# Remodelling a nanobody against an excisionase-family DNA-binding protein

## The target and its site

The target is an excisionase-family DNA-binding protein from Mycobacteriaceae, and the sequence shown may be only one domain of it. The binder is a nanobody, a single antibody domain that reaches its target mainly through three loops, CDR1 to CDR3. Everything said here about structure and binding was computed; none of it was measured in a laboratory.

Target sequence: MANTWLMATEAADHAKVSTWTIREAVKQGELPAYAVGRSGRQYRLRVQDVDDWMMSRAWEPEWARPQNL

Starting nanobody: EVQLVESGGGTVQPGGSLRLSCEVSGTIFTLITSGWDRQAPGKQRELVATINIRGRIDYADSVKGRFAISRDKDKNTVYLEMNNLKPEDTAVYYCDVIIDIPGDDELLVSWGQGTQVTVSS

The two are predicted to dock like this:
């Protein structure tokens, strides 16, 4: 499957969540992220990983997800 | 700020083995993702291996079964064991990290200056 690399903001738009939500998922290790190339200085996500992550979230009840504190 | 120091590179014959190390030091931080890229002369840098905070590991297809990534959380060190090395593995290998620094909203991306691996026939 071809890799499509997303910036965190693009992943957020794709998944219809905030960029904060993407960052927290990456921080917790739930959503894989990659430090690709020197020129970007930002991590990248594979669109397939974002899709897989969204599928795993869809079956979890809201109380099991991180909340804004 | 953090610093990454790669070591363990060198010259080996085909079929040989090397173990790369990347020690991450600096202020208080948590390693979210650690990994290795490589760049051969005249080629684009390519992803080799990554390991994240939950222990998820990813490899490039070209190195699966030959390379093994690991980390030592107590030493903040990432290792790449490279076995059955081939001439096409010749490259400068760069350690990369995604880091969470307490009190900072954004994750930090950092990488080292590289270590040369040469596989000569």
């Amino acid at each position: 499957m071809a890799n499509t690399w997303l910036m965190a903001t693009e992943a957020a738009d794709h998944a219809k969540v905030s960029t904060w939500t993407i960052r927290e998922a990456v921080k917790q290790g739930e959503l894989p992220a990659y430090a690709v190339g020197r020129s970007g200085r930002q991590y990248r996500l594979r669109v397939q990983d974002v899709d897989d992550w969204m599928m795993s979230r869809a079956w979890e009840p809201e109380w099991a997800r991180p909340q804004n504190l | 700020e953090v610093q990454l120091v790669e070591s363990g590179g060198g010259t080996v014959q085909p079929g040989g083995s090397l173990r790369l190390s990347c020690e991450v030091s600096g202020t208080i931080f948590t390693l979210i993702t650690s990994g290795w890229d490589r760049q051969a002369p005249g080629k684009q840098r390519e992803l080799v291996a990554t390991i994240n905070i939950r222990g998820r590991i990813d490899y490039a297809d070209s190195v699966k079964g030959r390379f093994a990534i690991s980390r030592d959380k107590d030493k903040n060190t990432v290792y790449l064991e490279m076995n059955n090395l081939k001439p096409e593995d010749t490259a400068v290998y760069y350690c990369d990290v995604i880091i969470d620094i307490p009190g900072d909203d954004e994750l930090l991306v950092s990488w080292g200056q590289g270590t040369q691996v040469t596989v000569s026939s």

Residues are numbered sequentially along each chain shown, not by an antibody numbering scheme.

The site on the target runs from the end of a helix (Arg23, Val26, Lys27, Gln28) into a long loop stretching from Gly29 to Arg46. It is rich in positive charge, with Arg23, Lys27, Arg38, Arg41 and Arg46, and Glu30 is its one acidic residue. Between the charges lie greasier patches: Val26 on the helix, and Ala33, Tyr34, Ala35 and Tyr43 in the loop.

In the starting model, the binder's Ile32 (CDR1) sat on Val26 and Lys27, while Ile98 and Leu107 (CDR3) covered Ala33, Tyr34, Val26 and Tyr43. Binder Asp100 formed a salt bridge with target Lys27, and binder Arg54 (CDR2) formed one with target Glu30.

## Step 1: D96W

The D96W variant, in CDR3, was predicted to gain affinity, and it became the best design so far. Asp96 had packed only on the target's Ala35. Trp96 covered both Tyr34 and Ala35, and the binder's Trp111 picked up a contact with Val36. A broad aromatic ring probably suits this tyrosine-alanine patch better than a small charged group does.

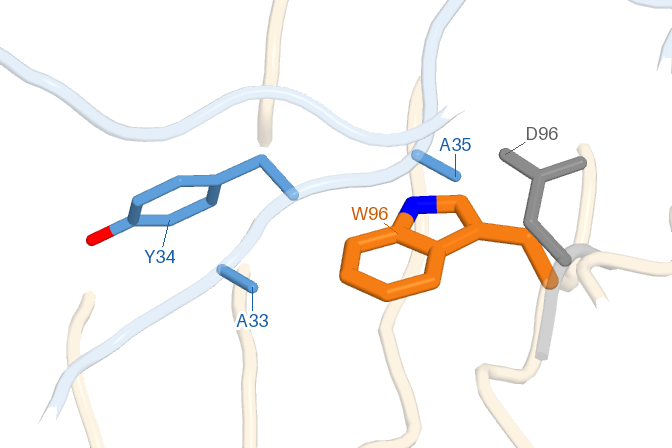
Close-up of D96W, with the old side chain in gray, the new one in orange and the target's Ala33, Tyr34 and Ala35 in blue. In every panel, a dashed line is a polar contact in that particular model; the discussion ignores those that don't recur across predictions.

## Step 2: L107Y

Computationally, the binder carrying L107Y, also in CDR3, bound less favorably than the best design so far, so Leu107 was kept. That leucine packed on the target's Val26, Lys27 and Tyr43. Tyr107 held on to Val26 and Tyr43, added Arg23 and hydrogen-bonded to Arg23's backbone, but lost Lys27. Elsewhere, binder Asp104 gained a salt bridge with Arg41, while Asp100 lost its packing on Lys27. The new polar contacts apparently did not repay the loss of a compact, nonpolar side chain.

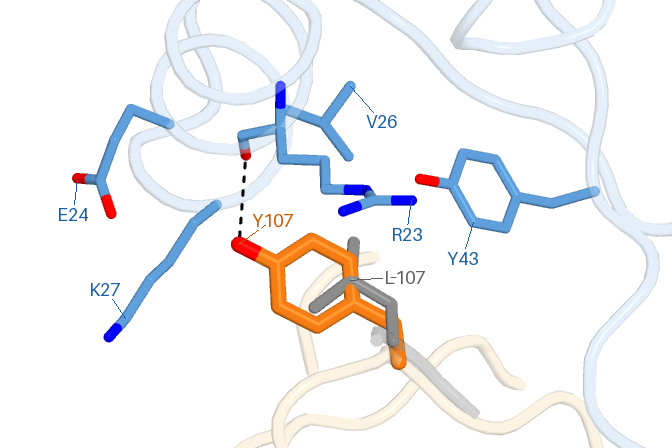
Close-up of L107Y beside the target's Arg23, Glu24, Val26, Lys27 and Tyr43.

## Step 3: I32T + T33P

The CDR1 pair I32T + T33P is worth a look, because it was predicted to impair binding by a large margin; it was not carried forward. Ile32 had packed on the target's Val26 and Lys27, whereas Thr33 only grazed Ala33. The model could not place either new side chain reliably, so the new contacts are unknown. Threonine offers less nonpolar surface than isoleucine, and proline stiffens a loop; either could have contributed, and the pair cannot be separated.

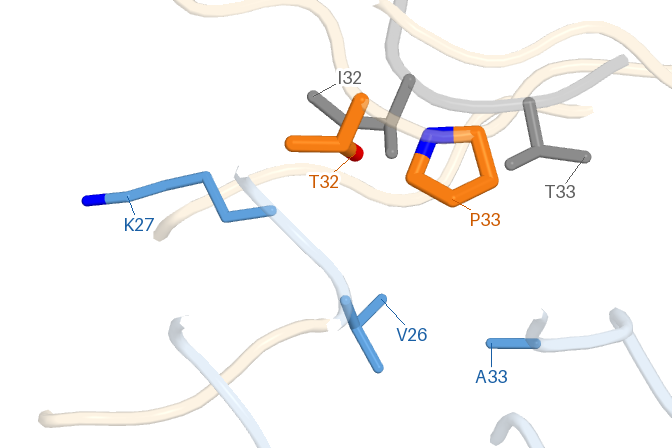
Close-up of I32T + T33P, with the target's Val26, Lys27 and Ala33.

## Step 4: L107W

Against this target, L107W was predicted to make a much worse binder, and the best design so far stood. The mutation put a far larger aromatic side chain where Leu107 had packed on Val26, Lys27 and Tyr43. No trustworthy position emerged for the tryptophan. Its size is a plausible culprit, since the bulkier tyrosine had also been predicted to weaken binding here, though less severely.

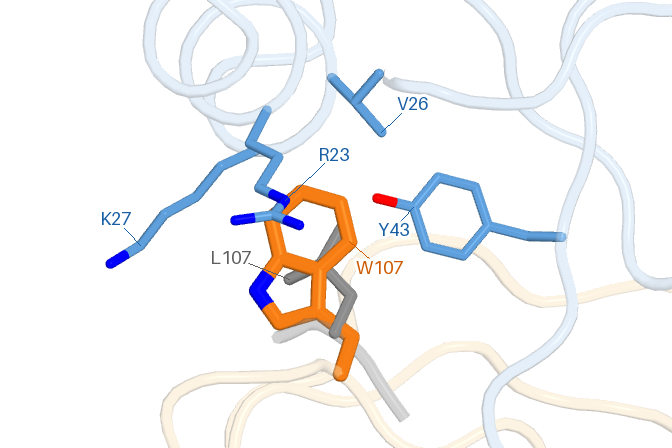
Close-up of L107W, with the target's Arg23, Val26, Lys27 and Tyr43.

## Step 5: T33L

Under T33L, in CDR1, the interface was predicted to become much weaker, and Thr33 stayed. The contacts do not explain this. Thr33 had made only marginal contact with the target's Ala33, while Leu33 packed on it properly, which on its own would look like an improvement. The cost must lie in something the contact list does not show.

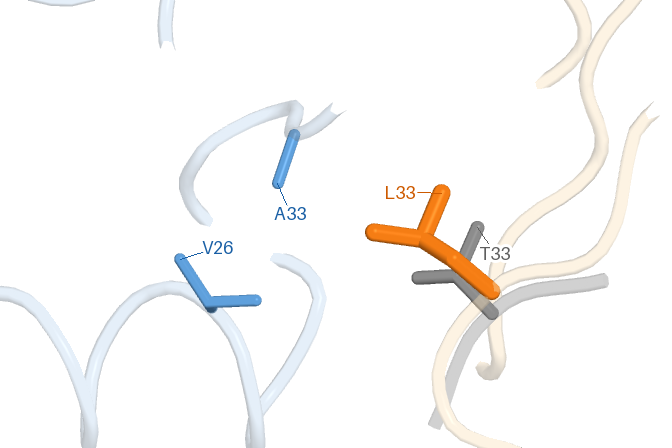
Close-up of T33L, with the target's Val26 and Ala33.

## Step 6: I32W + I53H

For I32W + I53H, which joins a CDR1 mutation to one in CDR2, the predicted direction of binding was steeply downward, and neither change was kept. Ile32 had its usual place on Val26 and Lys27; Ile53 lay at the edge of Lys27, Gln28 and Gly29, touching them only lightly. Neither replacement could be positioned with confidence. Tryptophan may simply be too large for the space Ile32 fills, but the result belongs to the pair.

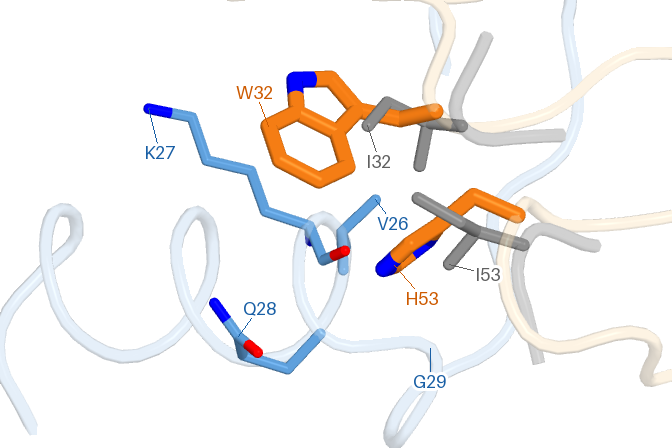
Close-up of I32W + I53H, with the target's Val26, Lys27, Gln28 and Gly29.

## Step 7: D105L

The D105L variant, in CDR3, came out at predicted parity, and Asp105 was retained. Asp105 had been only marginally in contact with the target's Arg23 and Lys27, and Leu105 was just as marginal against Arg23 alone. A negative charge near two positive residues sounds valuable, but this one was probably too loosely engaged to matter.

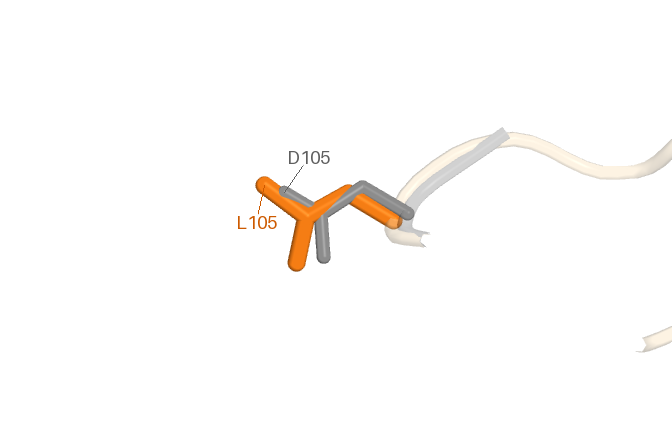
Close-up of D105L, where no target residue lies close enough to be drawn.

## Step 8: I32D + L107Y

Computationally, the binder carrying I32D + L107Y bound far less favorably than the best design so far, and it was set aside. The mutations replaced two nonpolar residues, Ile32 on Val26 and Lys27, and Leu107 on Val26, Lys27 and Tyr43. The model gave no dependable placement for either new side chain. L107Y alone had already been predicted to weaken binding; a charged aspartate facing Val26 may well have added to the damage, although I32D was never tried by itself.

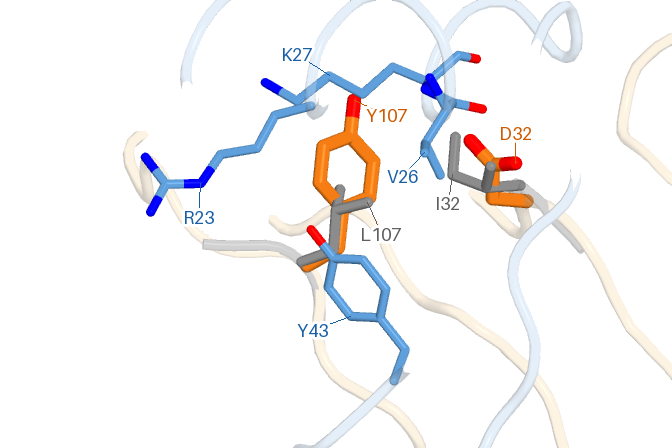
Close-up of I32D + L107Y, laid onto the earlier design's pose, with the target's Arg23, Val26, Lys27 and Tyr43.

## Step 9: I32Q

I32Q is worth a look, because it was predicted to impair binding even though its contacts look richer; Ile32 remained. Gln32 still packed on the target's Val26 and Lys27, and its side chain gained a hydrogen bond to Val26's backbone. Binder Glu106 also came to pack on Arg23. A likely reason is that a polar amide is less at home against Val26 than a nonpolar isoleucine, and one hydrogen bond did not make up the difference.

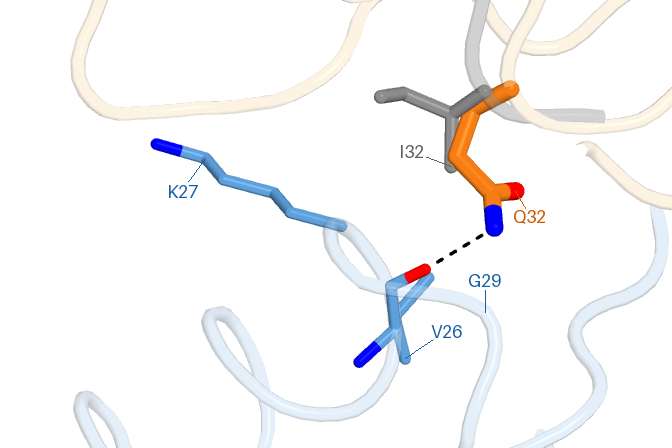
Close-up of I32Q, with the target's Val26, Lys27 and Gly29.

## Step 10: I53L

Against this target, I53L in CDR2 was predicted to make an essentially unchanged binder, so Ile53 stayed. Both side chains lightly touched the same three target residues, Lys27, Gln28 and Gly29. The swap exchanges one nonpolar residue for another of equal size at the rim of the contact, which fits a neutral result.

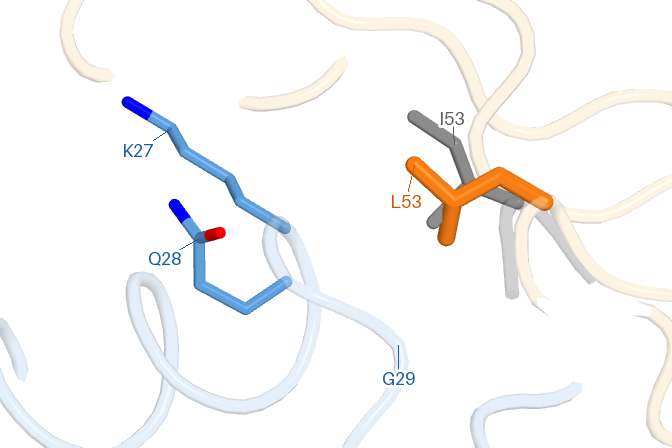
Close-up of I53L, with the target's Lys27, Gln28 and Gly29.

## Step 11: R54S + I98R

Under R54S + I98R, the interface was predicted to become much weaker, and the pair was dropped. In CDR2, Arg54 had formed a salt bridge with the target's Glu30, hydrogen-bonded to Gln28's backbone and packed on Gln28, Gly29 and Glu30. In CDR3, Ile98 had packed on Ala33, Tyr34 and Tyr43. The new side chains could not be placed reliably. Serine gives up the charge that pairs with Glu30, and arginine brings positive charge to an already positive site. Both probably hurt, but their shares are unknown.

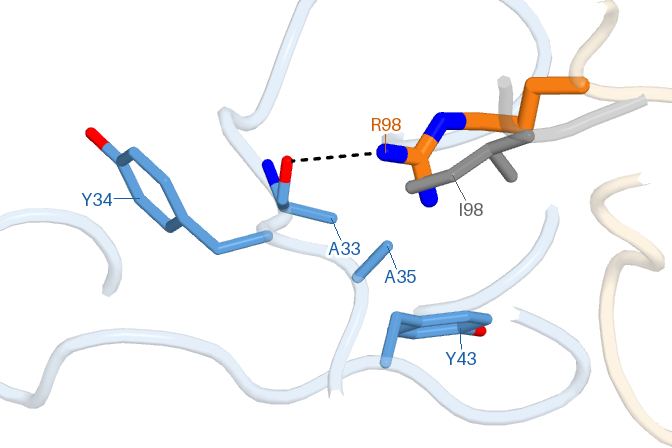
Close-up of I98R from the R54S + I98R pair, with the target's Ala33, Tyr34, Ala35 and Tyr43.

## Step 12: I32M

For I32M, the predicted direction of binding was downward, and Ile32 was kept again. Met32 packed on the target's Lys27 but lost Val26, while binder Trp111 gained a hydrogen bond to Gly40's backbone. Methionine is nonpolar too, so greasiness alone does not seem to be enough; the lost contact with Val26 is the likeliest reason.

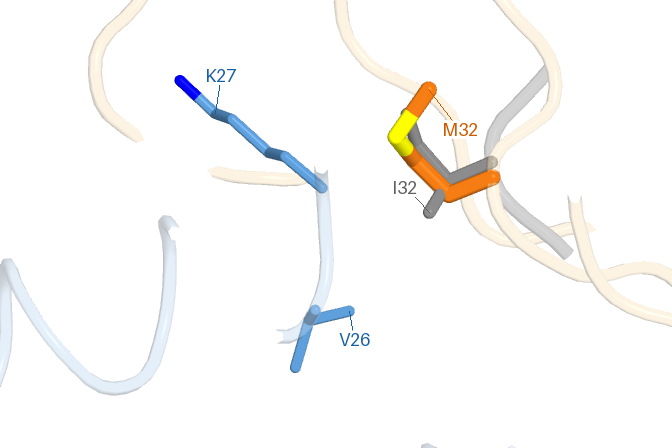
Close-up of I32M, with the target's Val26 and Lys27.

## Step 13: R56W + L108W

The R56W + L108W variant was predicted to gain affinity, and it became the best design so far. In CDR2, Arg56 had packed on the target's Pro32; Trp56 packed on Glu30 instead. In CDR3, Leu108 had scarcely reached Arg41, whereas Trp108 packed on both Gly40 and Arg41. Around them, binder Asp58 gained a salt bridge with Arg46, Asp104 gained one with Arg41, and Glu106 packed on Arg41, while Val109 lost Arg41 and Gln42. The large aromatic surface of Trp108 against Arg41 is a plausible contributor, but the two mutations were not tested apart.

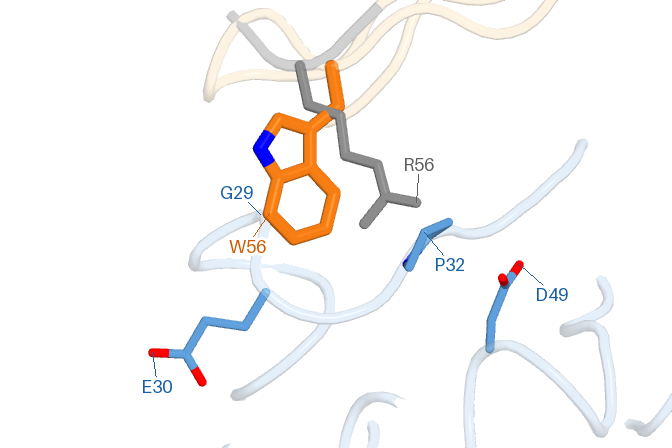
Close-up of R56W from the R56W + L108W pair, with the target's Gly29, Glu30, Pro32 and Asp49.

## Step 14: I53L

Computationally, the binder carrying I53L, now tried on the new background, bound comparably to the best design so far, and Ile53 was left in place. As before, isoleucine and leucine made the same faint contacts with the target's Lys27, Gln28 and Gly29. The rearrangement around the two new tryptophans evidently did not make this rim position any more demanding.

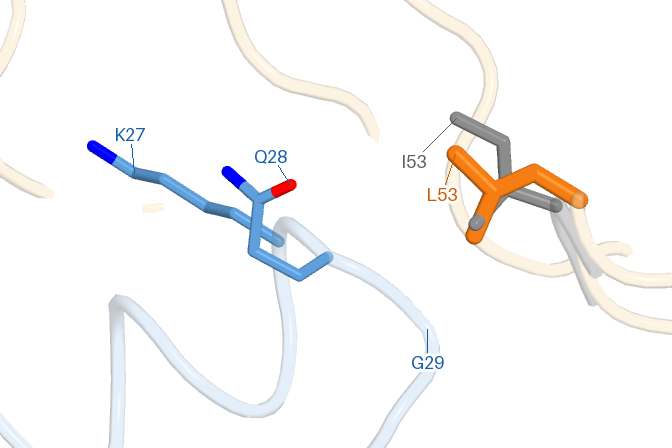
Close-up of I53L on the newer background, with the target's Lys27, Gln28 and Gly29.

## Step 15: D58W

D58W, in CDR2, is worth a look, because it was predicted to impair binding; Asp58 was retained. Asp58 had hydrogen-bonded to the target's Tyr34 and formed a salt bridge with Arg46. Trp58 only packed on Arg46, though binder Arg54 regained packing on Glu30. Losing a negative charge that was paired with an arginine is the probable cost.

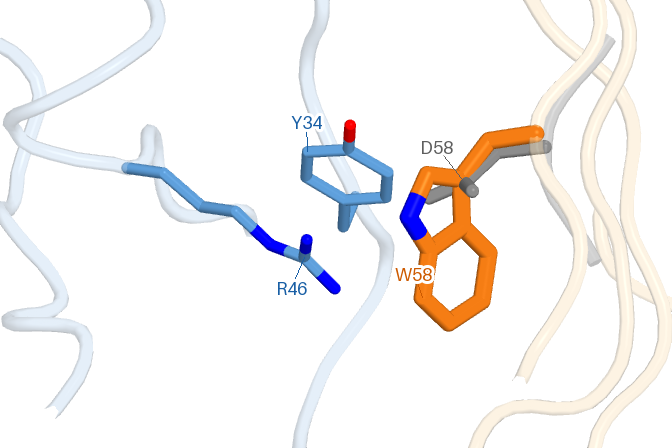
Close-up of D58W, with the target's Tyr34 and Arg46.

## Step 16: E106D

Against this target, E106D in CDR3 was predicted to make a better binder, and it became the best design so far. Glu106 had packed on the target's Arg41 and formed a salt bridge with it. Asp106 kept the packing on Arg41 but moved its salt bridge to Arg23, hydrogen-bonded to Tyr43 and packed on both of those residues as well. The charge is the same and the side chain shorter, which seems to suit this spot.

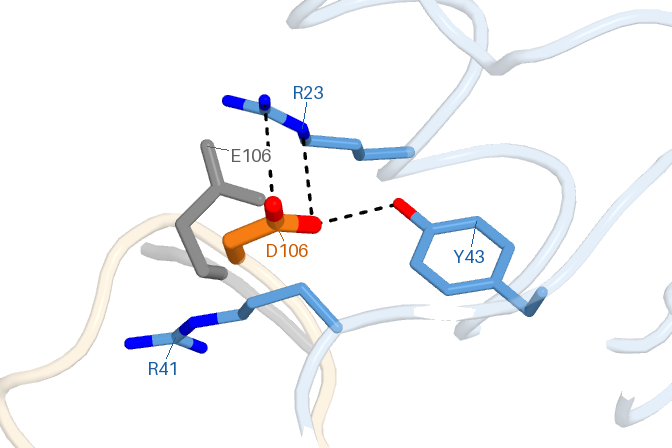
Close-up of E106D, with the target's Arg23, Arg41 and Tyr43.

## The resulting design

The best design overall carries D96W + R56W + L108W + E106D. It was predicted to bind far better than the starting nanobody, with moderate confidence in the modelled interface.

Final nanobody: EVQLVESGGGTVQPGGSLRLSCEVSGTIFTLITSGWDRQAPGKQRELVATINIRGWIDYADSVKGRFAISRDKDKNTVYLEMNNLKPEDTAVYYCWVIIDIPGDDDLWVSWGQGTQVTVSS

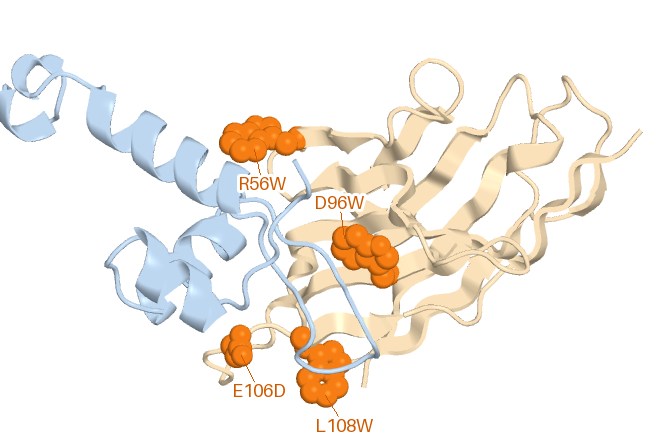
The whole final complex, with the target in pale blue, the binder in pale orange and the side chains that differ from the start shown as orange spheres.

## What this target wants from a binder

The predictions favor a compact, nonpolar core against the helix. At 32, isoleucine outperformed both glutamine and methionine, and every pair that replaced it also fared badly. At 107, leucine outperformed tyrosine and tryptophan. Extra polar contacts did not rescue either position. Thr33 is also best left alone: leucine there was predicted to be very costly, for reasons the contacts do not reveal.

Tryptophan is favored where the loop offers a broad surface, as at 96 over Tyr34 and Ala35. The pair at 56 and 108 points the same way, with its credit unresolved. It is no universal remedy, since it was predicted to hurt at 107 and 58.

Negative charge is favored where it firmly engages the target's arginines: aspartate at 58 for Arg46, and aspartate rather than glutamate at 106 for Arg23. Where contact is slight, as at 105, charge appeared not to matter, and position 53 tolerated either isoleucine or leucine. The failed R54S + I98R pair cautions, without proving either point, against giving up Arg54 near Glu30 or placing positive charge at 98, where the target offers alanine and tyrosine.